The target was the chemotaxis protein CheW from Acidobacteriota: MNTEAGLGAKRQLVVFRVGGEEFAVDIMLTNEVVLMREITPVPETESYVEGVMNLRGNLVPVLDFRKRLRALGTTASAEHRIIIAKVDGRTAGLIVDGASDVIRISEEMIEPVPDLVWEIGAGYIEGVVKVNDRFITVIDLRKALSEEIVAQLDEVVAALSIRREHVAPARSM

The starting binder was a nanobody, numbered sequentially along its chain: QVQLVESGGGLVQPGRSLRLSCAASGYTGSFFLMAWYRQAPGKQRELVASITLDGSTDYADSVKGRFTISRDNGKNTVYLQMNSLKPEDTAVYYCNVGPKGYWGQGTQVTVSS

Predicted starting complex, target first:
Amino acid sequence: MNTEAGLGAKRQLVVFRVGGEEFAVDIMLTNEVVLMREITPVPETESYVEGVMNLRGNLVPVLDFRKRLRALGTTASAEHRIIIAKVDGRTAGLIVDGASDVIRISEEMIEPVPDLVWEIGAGYIEGVVKVNDRFITVIDLRKALSEEIVAQLDEVVAALSIRREHVAPARSM
Amino acid sequence: QVQLVESGGGLVQPGRSLRLSCAASGYTGSFFLMAWYRQAPGKQRELVASITLDGSTDYADSVKGRFTISRDNGKNTVYLQMNSLKPEDTAVYYCNVGPKGYWGQGTQVTVSS
Repeated sequence: MNTEAGLGAKRQLVVFRVGGEEFAVDIMLTNEVVLMREITPVPETESYVEGVMNLRGNLVPVLDFRKRLRALGTTASAEHRIIIAKVDGRTAGLIVDGASDVIRISEEMIEPVPDLVWEIGAGYIEGVVKVNDRFITVIDLRKALSEEIVAQLDEVVAALSIRREHVAPARSM
Repeated sequence: QVQLVESGGGLVQPGRSLRLSCAASGYTGSFFLMAWYRQAPGKQRELVASITLDGSTDYADSVKGRFTISRDNGKNTVYLQMNSLKPEDTAVYYCNVGPKGYWGQGTQVTVSS
């Protein structure tokens, strides 16, 4: 997040849906939204780590944001989408119920909320914004994808790449 | 790998118009942000215009009122209509999709009398 443009500078946020609720993340930390595709499960990971997928020849770890945000109804749908996020040089897929909207807001529009609903995830919630009678929870994606989670995902991807490698590398990561 | 193909550049006289296009070949997703940048000889690359998936636009002050960015989401293509061209608009124009995504090879626009 860059505030050099001064106070009141507009932020663009990607809006996505999970469990009947709307959430938003900084557009600068996302790239694209893709359709659901085959995800290879990986054992011994957190329940919200769905596995890995092939994105144009690269293995990309996939998180089920419906489970990560704990706001979900449990119904799977073919209309689910995967947001491709790029945070701190790493790429991850985020399963959400839908994502096609972008809003432009200013920092002062983000209002704090009581921690009761967000107690489990309070560290990564920036607040709530009201736009045209919609209440949208703003997520700090850098915090939601903490270094511990990202390191775990990196290890998963590395382990799967080594198993698939037919030519031994001189040095593994 | 997503390949971006720019077209529509050329040599034109001041006051004339050009329309640039950039298509994401073989791509089936949707980019949240598409943009045009330009780089004149000896200068840093600068943002010209951007457009979000739902159609919101931003422009550099130097091109407001003269340039229009648009996109066709069904074709994964972004356009830049450049009217009232000035010699100062001479540059290589690059399309960019996703803030940390892909860049095109660039198309030359030259405005000279």

All structures and binding effects described here were predicted by computation, and none was measured.

The first design made three replacements in the binder's CDR2: L53->I, T57->I and D58->S. Against the target, it was predicted to perform far worse than the current lead, at this point the starting nanobody. L53 and T57 had only brushed the target's S100 and R104, whereas D58 had formed a salt bridge with R104. Serine cannot supply that charge, but the variant could not be placed reliably on the target, and no single replacement could be blamed.

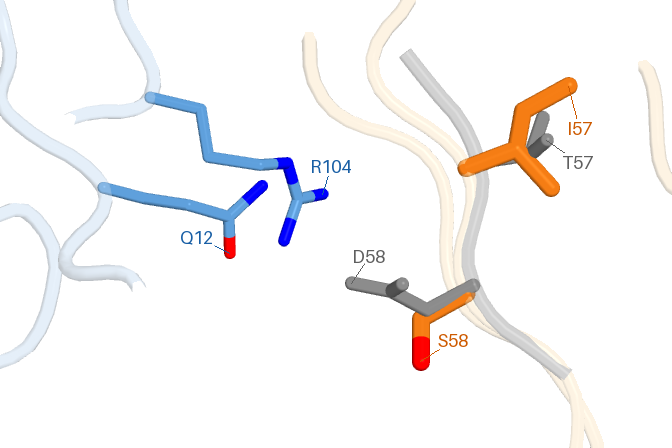
D58->S and T57->I near the target's Q12 and R104, laid onto the earlier pose, with old side chains gray, new ones orange and target residues blue. Dashes in these pictures mark polar contacts in a single prediction; the discussion ignores those that don't recur across predictions.

The next design tried L53->T alone. Carrying it, the modelled complex appeared far less stable than the current lead, and no dependable binding arrangement emerged. Leucine's slight contact with the target's S100 hardly explained so large a loss. Threonine is smaller and more polar, so the position may have needed a greasy side chain, perhaps to support the loop itself.

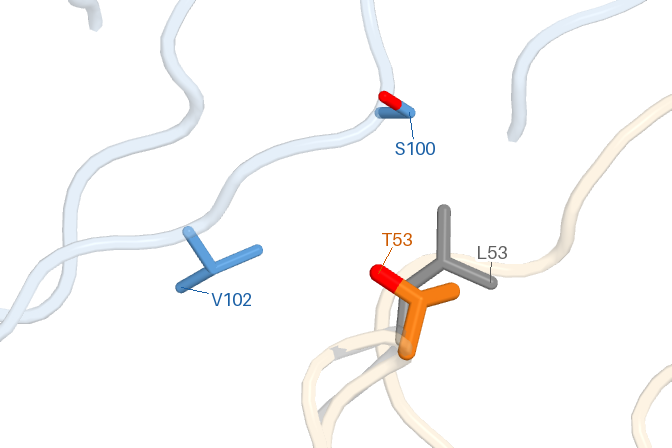
L53->T laid onto the earlier pose, beside the target's S100 and V102.

D54->S and D58->N in CDR2 were then combined with K100->P in CDR3. This variant's predicted affinity was far lower than the current lead's, and its placement was uncertain. The replacements removed two like-charge pairings, binder D54 near target D101 and binder K100 near target R142. They also removed the charge that paired with the target's R104, and put a rigid proline where K100 had rested against the target's K86 and hydrogen-bonded to it through the backbone. These effects could not be separated.

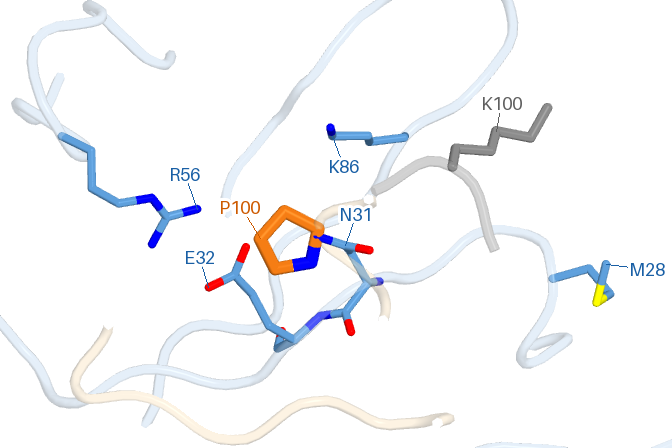
K100->P laid onto the earlier pose, with the target's M28, N31, E32, R56 and K86.

In CDR1, the S30->T design was predicted to perform worse against the target than the current lead. Both serine and threonine made a backbone-to-backbone hydrogen bond with the target's V33, so the contacts did not explain the drop. Threonine branches right beside the backbone, which may have been awkward where two main chains met.

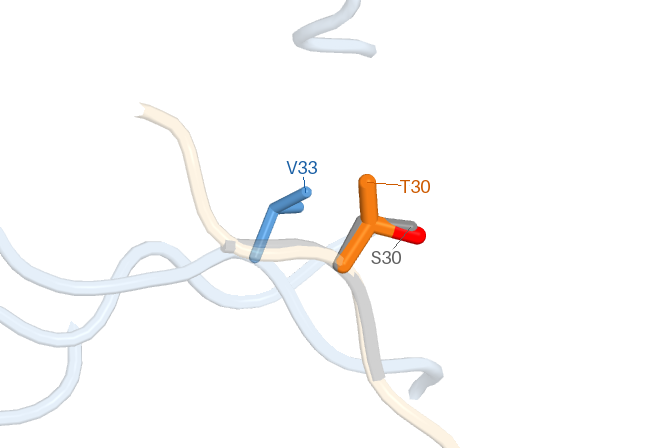
S30->T beside the target's V33.

With Y27->E, G29->R and L33->Y, all in CDR1, the computed complex appeared far less stable than the current lead and had no trustworthy arrangement. Y27 had leaned on the target's E32 and hydrogen-bonded to it, G29 had grazed V33 and V34, and L33 had touched I27. A glutamate could have repelled the target's E32, and either larger residue could have crowded the interface, but none was tested alone.

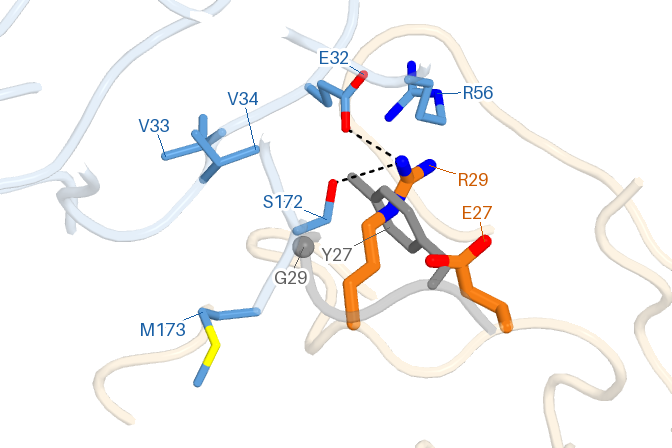
Y27->E and G29->R with the target's E32, V33, V34, R56, S172 and M173.

For T52->V in CDR2, the expected affinity was far lower than that of the current lead. Threonine had sat against the target's V102, while the valine variant found no convincing position. Valine has nearly the same shape, with a methyl in place of the hydroxyl. That hydroxyl therefore seemed to matter, possibly within the binder's own loop, since it had shown no hydrogen bond to the target.

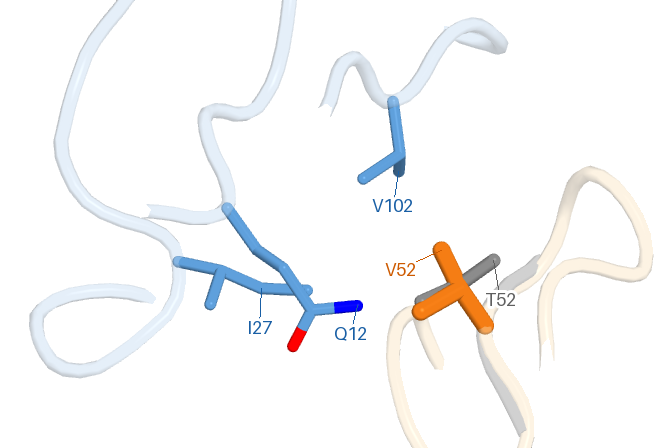
T52->V laid onto the earlier pose, near the target's Q12, I27 and V102.

Another design joined L53->R with D54->S and K100->P. Against the target, it was predicted to do far worse than the current lead, again without a reliable placement. Arginine put a long, charged side chain where leucine had skimmed the target's S100, and proline again replaced the lysine lying against the target's K86. D58 was intact this time, so losing its salt bridge was not necessary for a large drop.

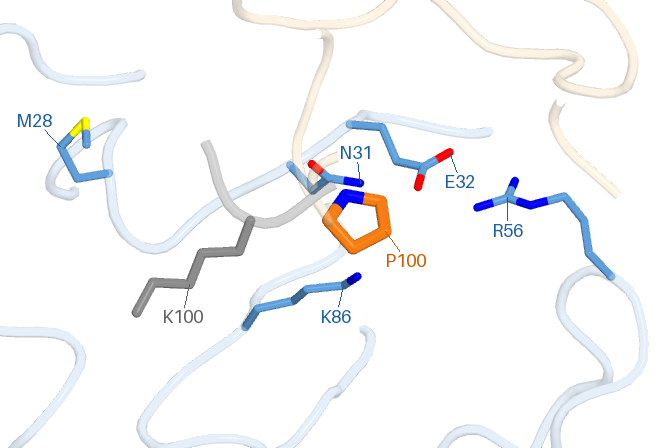
K100->P in this design, laid onto the earlier pose among the target's M28, N31, E32, R56 and K86.

Carrying Y27->G, L53->I and D54->S, the modelled complex appeared more stable than the current lead. D54 had sat close to the target's D101, acid against acid, and serine replaced that pairing with a hydrogen bond. I53 settled against the target's S100 more closely than leucine had. G27 gave up tyrosine's contacts with the target's E32 and only grazed R56. Relief of repulsion was a plausible reason for the gain, although I53 and S54 had each appeared in poorer designs and the credit belonged to the set. All three replacements were carried forward in the new lead.

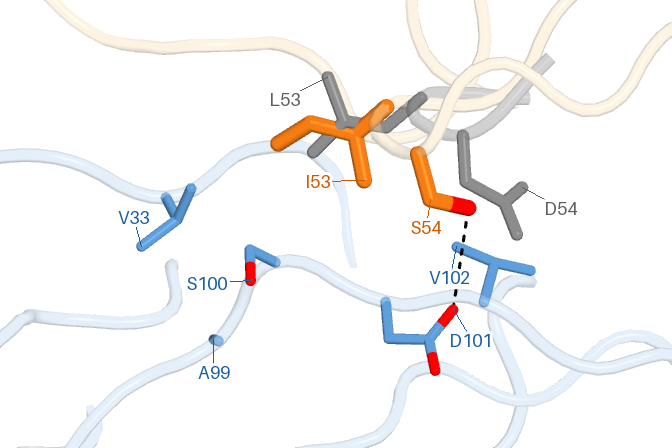
D54->S and L53->I beside the target's V33, A99, S100, D101 and V102.

On that background came G26->Q, G27->D and F31->L in CDR1. The predicted affinity was far lower than the current lead's, and the binding geometry was unresolved. Both glycines had made only glancing contact with the target's R56, while F31 had lain against N31 and E32. The design lost backbone flexibility and an aromatic ring together, leaving the cause open.

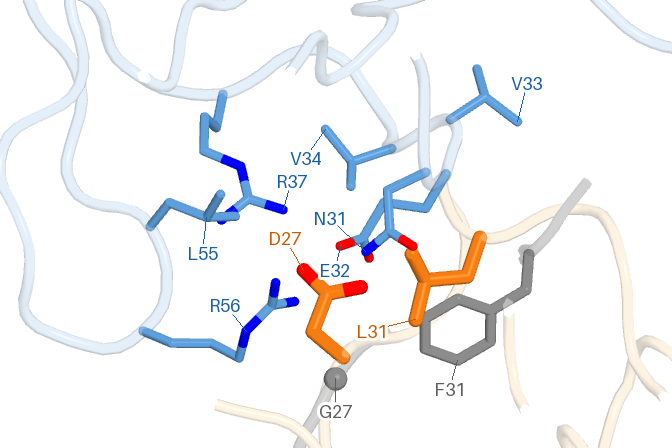
F31->L and G27->D laid onto the earlier pose, with the target's N31, E32, V33, V34, R37, L55 and R56.

The single replacement F31->Q was predicted to perform far worse against the target than the current lead. Glutamine scarcely reached the target's N31 and E32, which phenylalanine had covered. The binder's framework residue V2 also lost contact with the target's R56, and a new contact between binder F32 and target V102 did not compensate. Even against polar residues, a broad, flat ring apparently served better than a flexible amide.

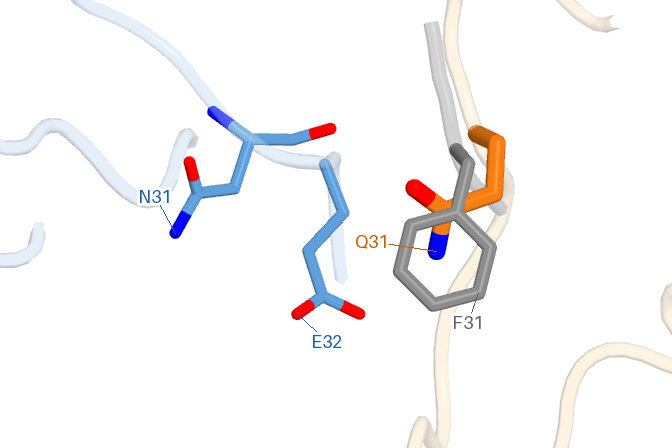
F31->Q next to the target's N31 and E32.

With G26->E, the computed complex appeared more stable than the current lead. Glycine had brushed the target's R56, yet glutamate made no lasting contact with the target at all. The new interaction lay farther along CDR1, where the backbone of G29 hydrogen-bonded to the target's E32. The benefit was therefore probably indirect, perhaps through the shape of the loop. E26 was kept, and this design became the current lead.

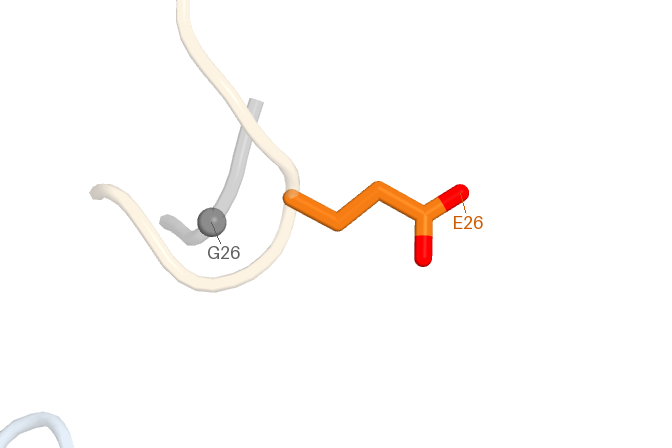
G26->E, with no target residue close enough to be drawn.

A design with G27->Y, I53->R and P99->L had a far lower expected affinity than the current lead and could not be positioned with confidence. It restored the tyrosine near the target's R56, and put a charge where I53 now lightly touched V33, A99, S100 and V102. In CDR3, it removed the proline resting on the target's I27 and M28. Both designs containing R53 had fared badly, though always with other replacements present.

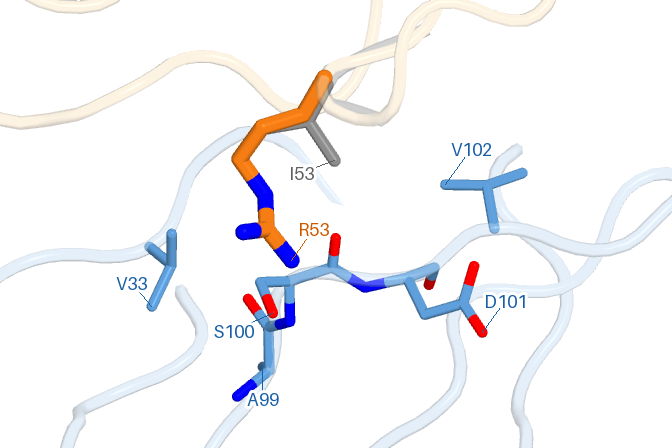
I53->R laid onto the earlier pose, near the target's V33, A99, S100, D101 and V102.

Against the target, the combination of G27->N, T28->I and K100->R was predicted to perform worse than the current lead. Neither N27 nor I28 held a steady contact, whereas T28 had rested on the target's R56. K100 had by now only skimmed the target's M28. Arginine hydrogen-bonded to that residue's backbone and lay against K86, but also came near the positive R142.

Elsewhere, the binder's E26 gained a salt bridge with target R56, its S30 a hydrogen bond with target E32, and its L33 a contact with target I27. Against that, binder G29 lost its bond to E32, F32 lost contact with the target's A99, and S54 lost the bond it had been making in the lead to the backbone of target V102. Attractive new contacts did not guarantee a better interface.

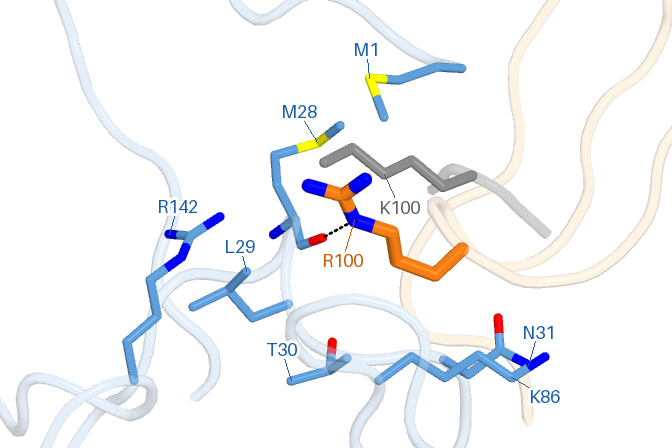
K100->R among the target's M1, M28, L29, T30, N31, K86 and R142.

Carrying P99->I alone, the modelled complex appeared far less stable than the current lead. Isoleucine touched the target's I27 and M28 just as proline had. Farther away, binder F32 gained contact with the target's V102, while S54 lost its bond to that residue's backbone. These shifts hardly accounted for the size of the drop, but they suggested that the binder sat differently on the target.

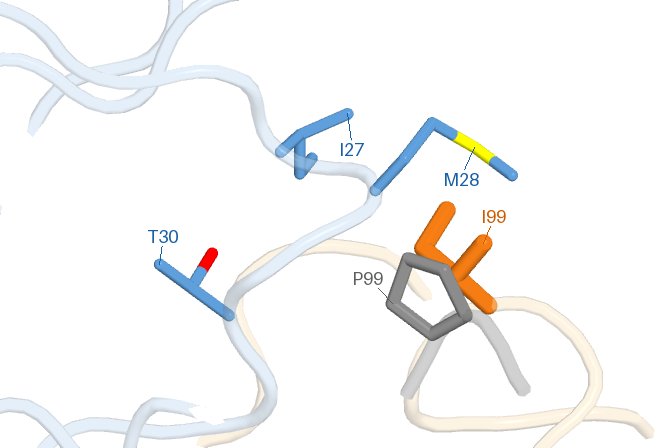
P99->I beside the target's I27, M28 and T30.

S30->K, D58->R and G101->L, one in each CDR, together gave a predicted affinity about the same as the current lead's. K30 preserved the backbone bond with the target's V33. R58 exchanged the salt bridge with the target's R104 for a like-charge pairing, but touched L7. L101 lay against the target's N31 and K86, where glycine had only grazed N31. Binder L33 also reached target I27, while S54 lost its bond to target V102. Gains and losses may have cancelled, so the salt bridge was evidently dispensable in this combination. The lead was unchanged.

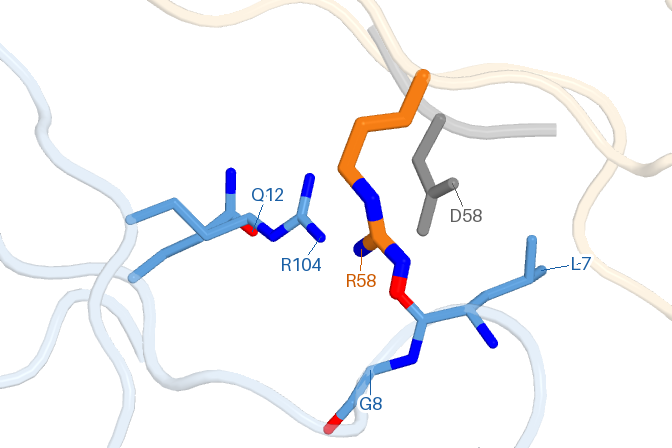
D58->R near the target's L7, G8, Q12 and R104.

Tested alone, T28->I was predicted to do worse against the target than the current lead. Threonine had contacted the target's R56, whereas isoleucine touched L55 instead. The hydrogen bonds from binder G29 to target E32 and from binder S54 to target V102 both disappeared, as they had in the earlier design containing I28. The larger, nonpolar side chain may have nudged the binder out of alignment.

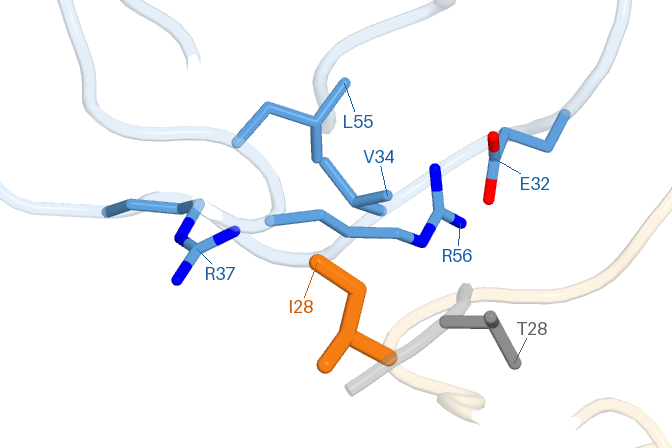
T28->I with the target's E32, V34, R37, L55 and R56.

With G29->K, the computed complex appeared far less stable than the current lead, and no credible arrangement was found. Lysine might have been expected to suit the target's acidic E32, but glycine had bonded to that residue through its backbone. This position probably needed glycine's small size or flexibility, which also fitted the earlier loss in the design containing R29.

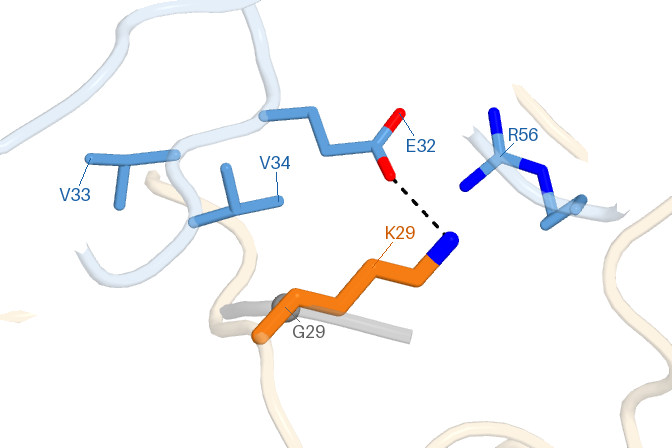
G29->K near the target's E32, V33, V34 and R56.

For P99->W, the predicted affinity was about the same as that of the current lead, which was retained. Tryptophan kept the contact with the target's M28 but not with I27. Proline was thus not essential, and size alone could not explain the poorer designs with isoleucine or leucine here. A ring may have suited this surface better than a branched chain, though the contacts did not establish why.

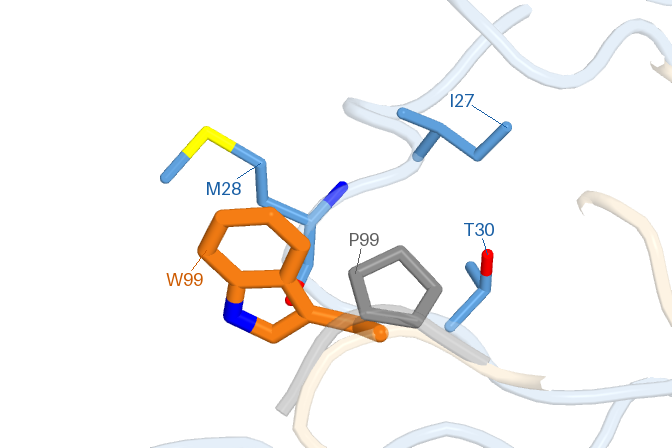
P99->W beside the target's I27, M28 and T30.

The best design overall carried G26->E, Y27->G, L53->I and D54->S. It was predicted to bind far better than the starting nanobody, with a confidently modelled interface: QVQLVESGGGLVQPGRSLRLSCAASEGTGSFFLMAWYRQAPGKQRELVASITISGSTDYADSVKGRFTISRDNGKNTVYLQMNSLKPEDTAVYYCNVGPKGYWGQGTQVTVSS

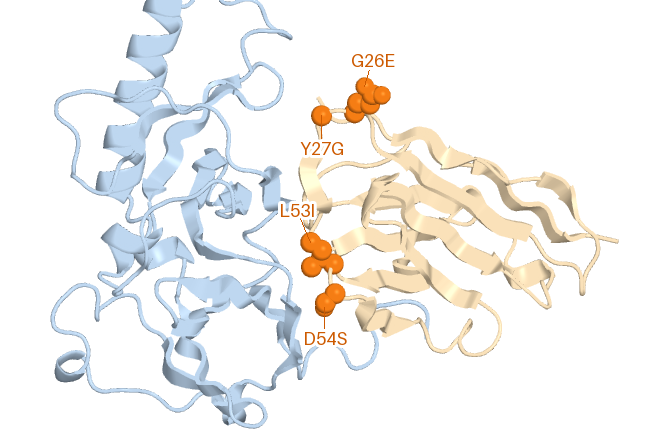
The whole final complex, with the target pale blue, the binder pale orange and the side chains that differ from the start as orange spheres.

The predictions favored a binder whose CDR1 ran closely along the target's strand at N31 to V33, with backbone hydrogen bonds from G29 to target E32, S30 to target V33 and F32 to target N31. Binder F31 covered the target's N31 and E32, while F32, never replaced, sat in a largely hydrophobic patch including the target's V14, I27, V33, I83 and A99. This loop did best with glycine at 29, an aromatic ring at 31, threonine at 28 against the target's R56, and glutamate at 26 alongside G27.

In CDR2, the predictions favored threonine at 52 against the target's V102, a hydrophobic residue at 53, and a small, neutral hydrogen-bonding residue at 54 near the target's D101 and V102. Binder D58 paired with target R104, although one combination tolerated its loss. In CDR3, proline or tryptophan at 99 suited the target's M28, and Y102 hydrogen-bonded to the target's K86.

The replacements to avoid, on these predictions, were isoleucine at 28 or 99, a long basic residue at 29, threonine at 30 or 53, glutamine at 31 and valine at 52. Arginine at 53 and proline at 100 were also suspect, though seen only in combinations.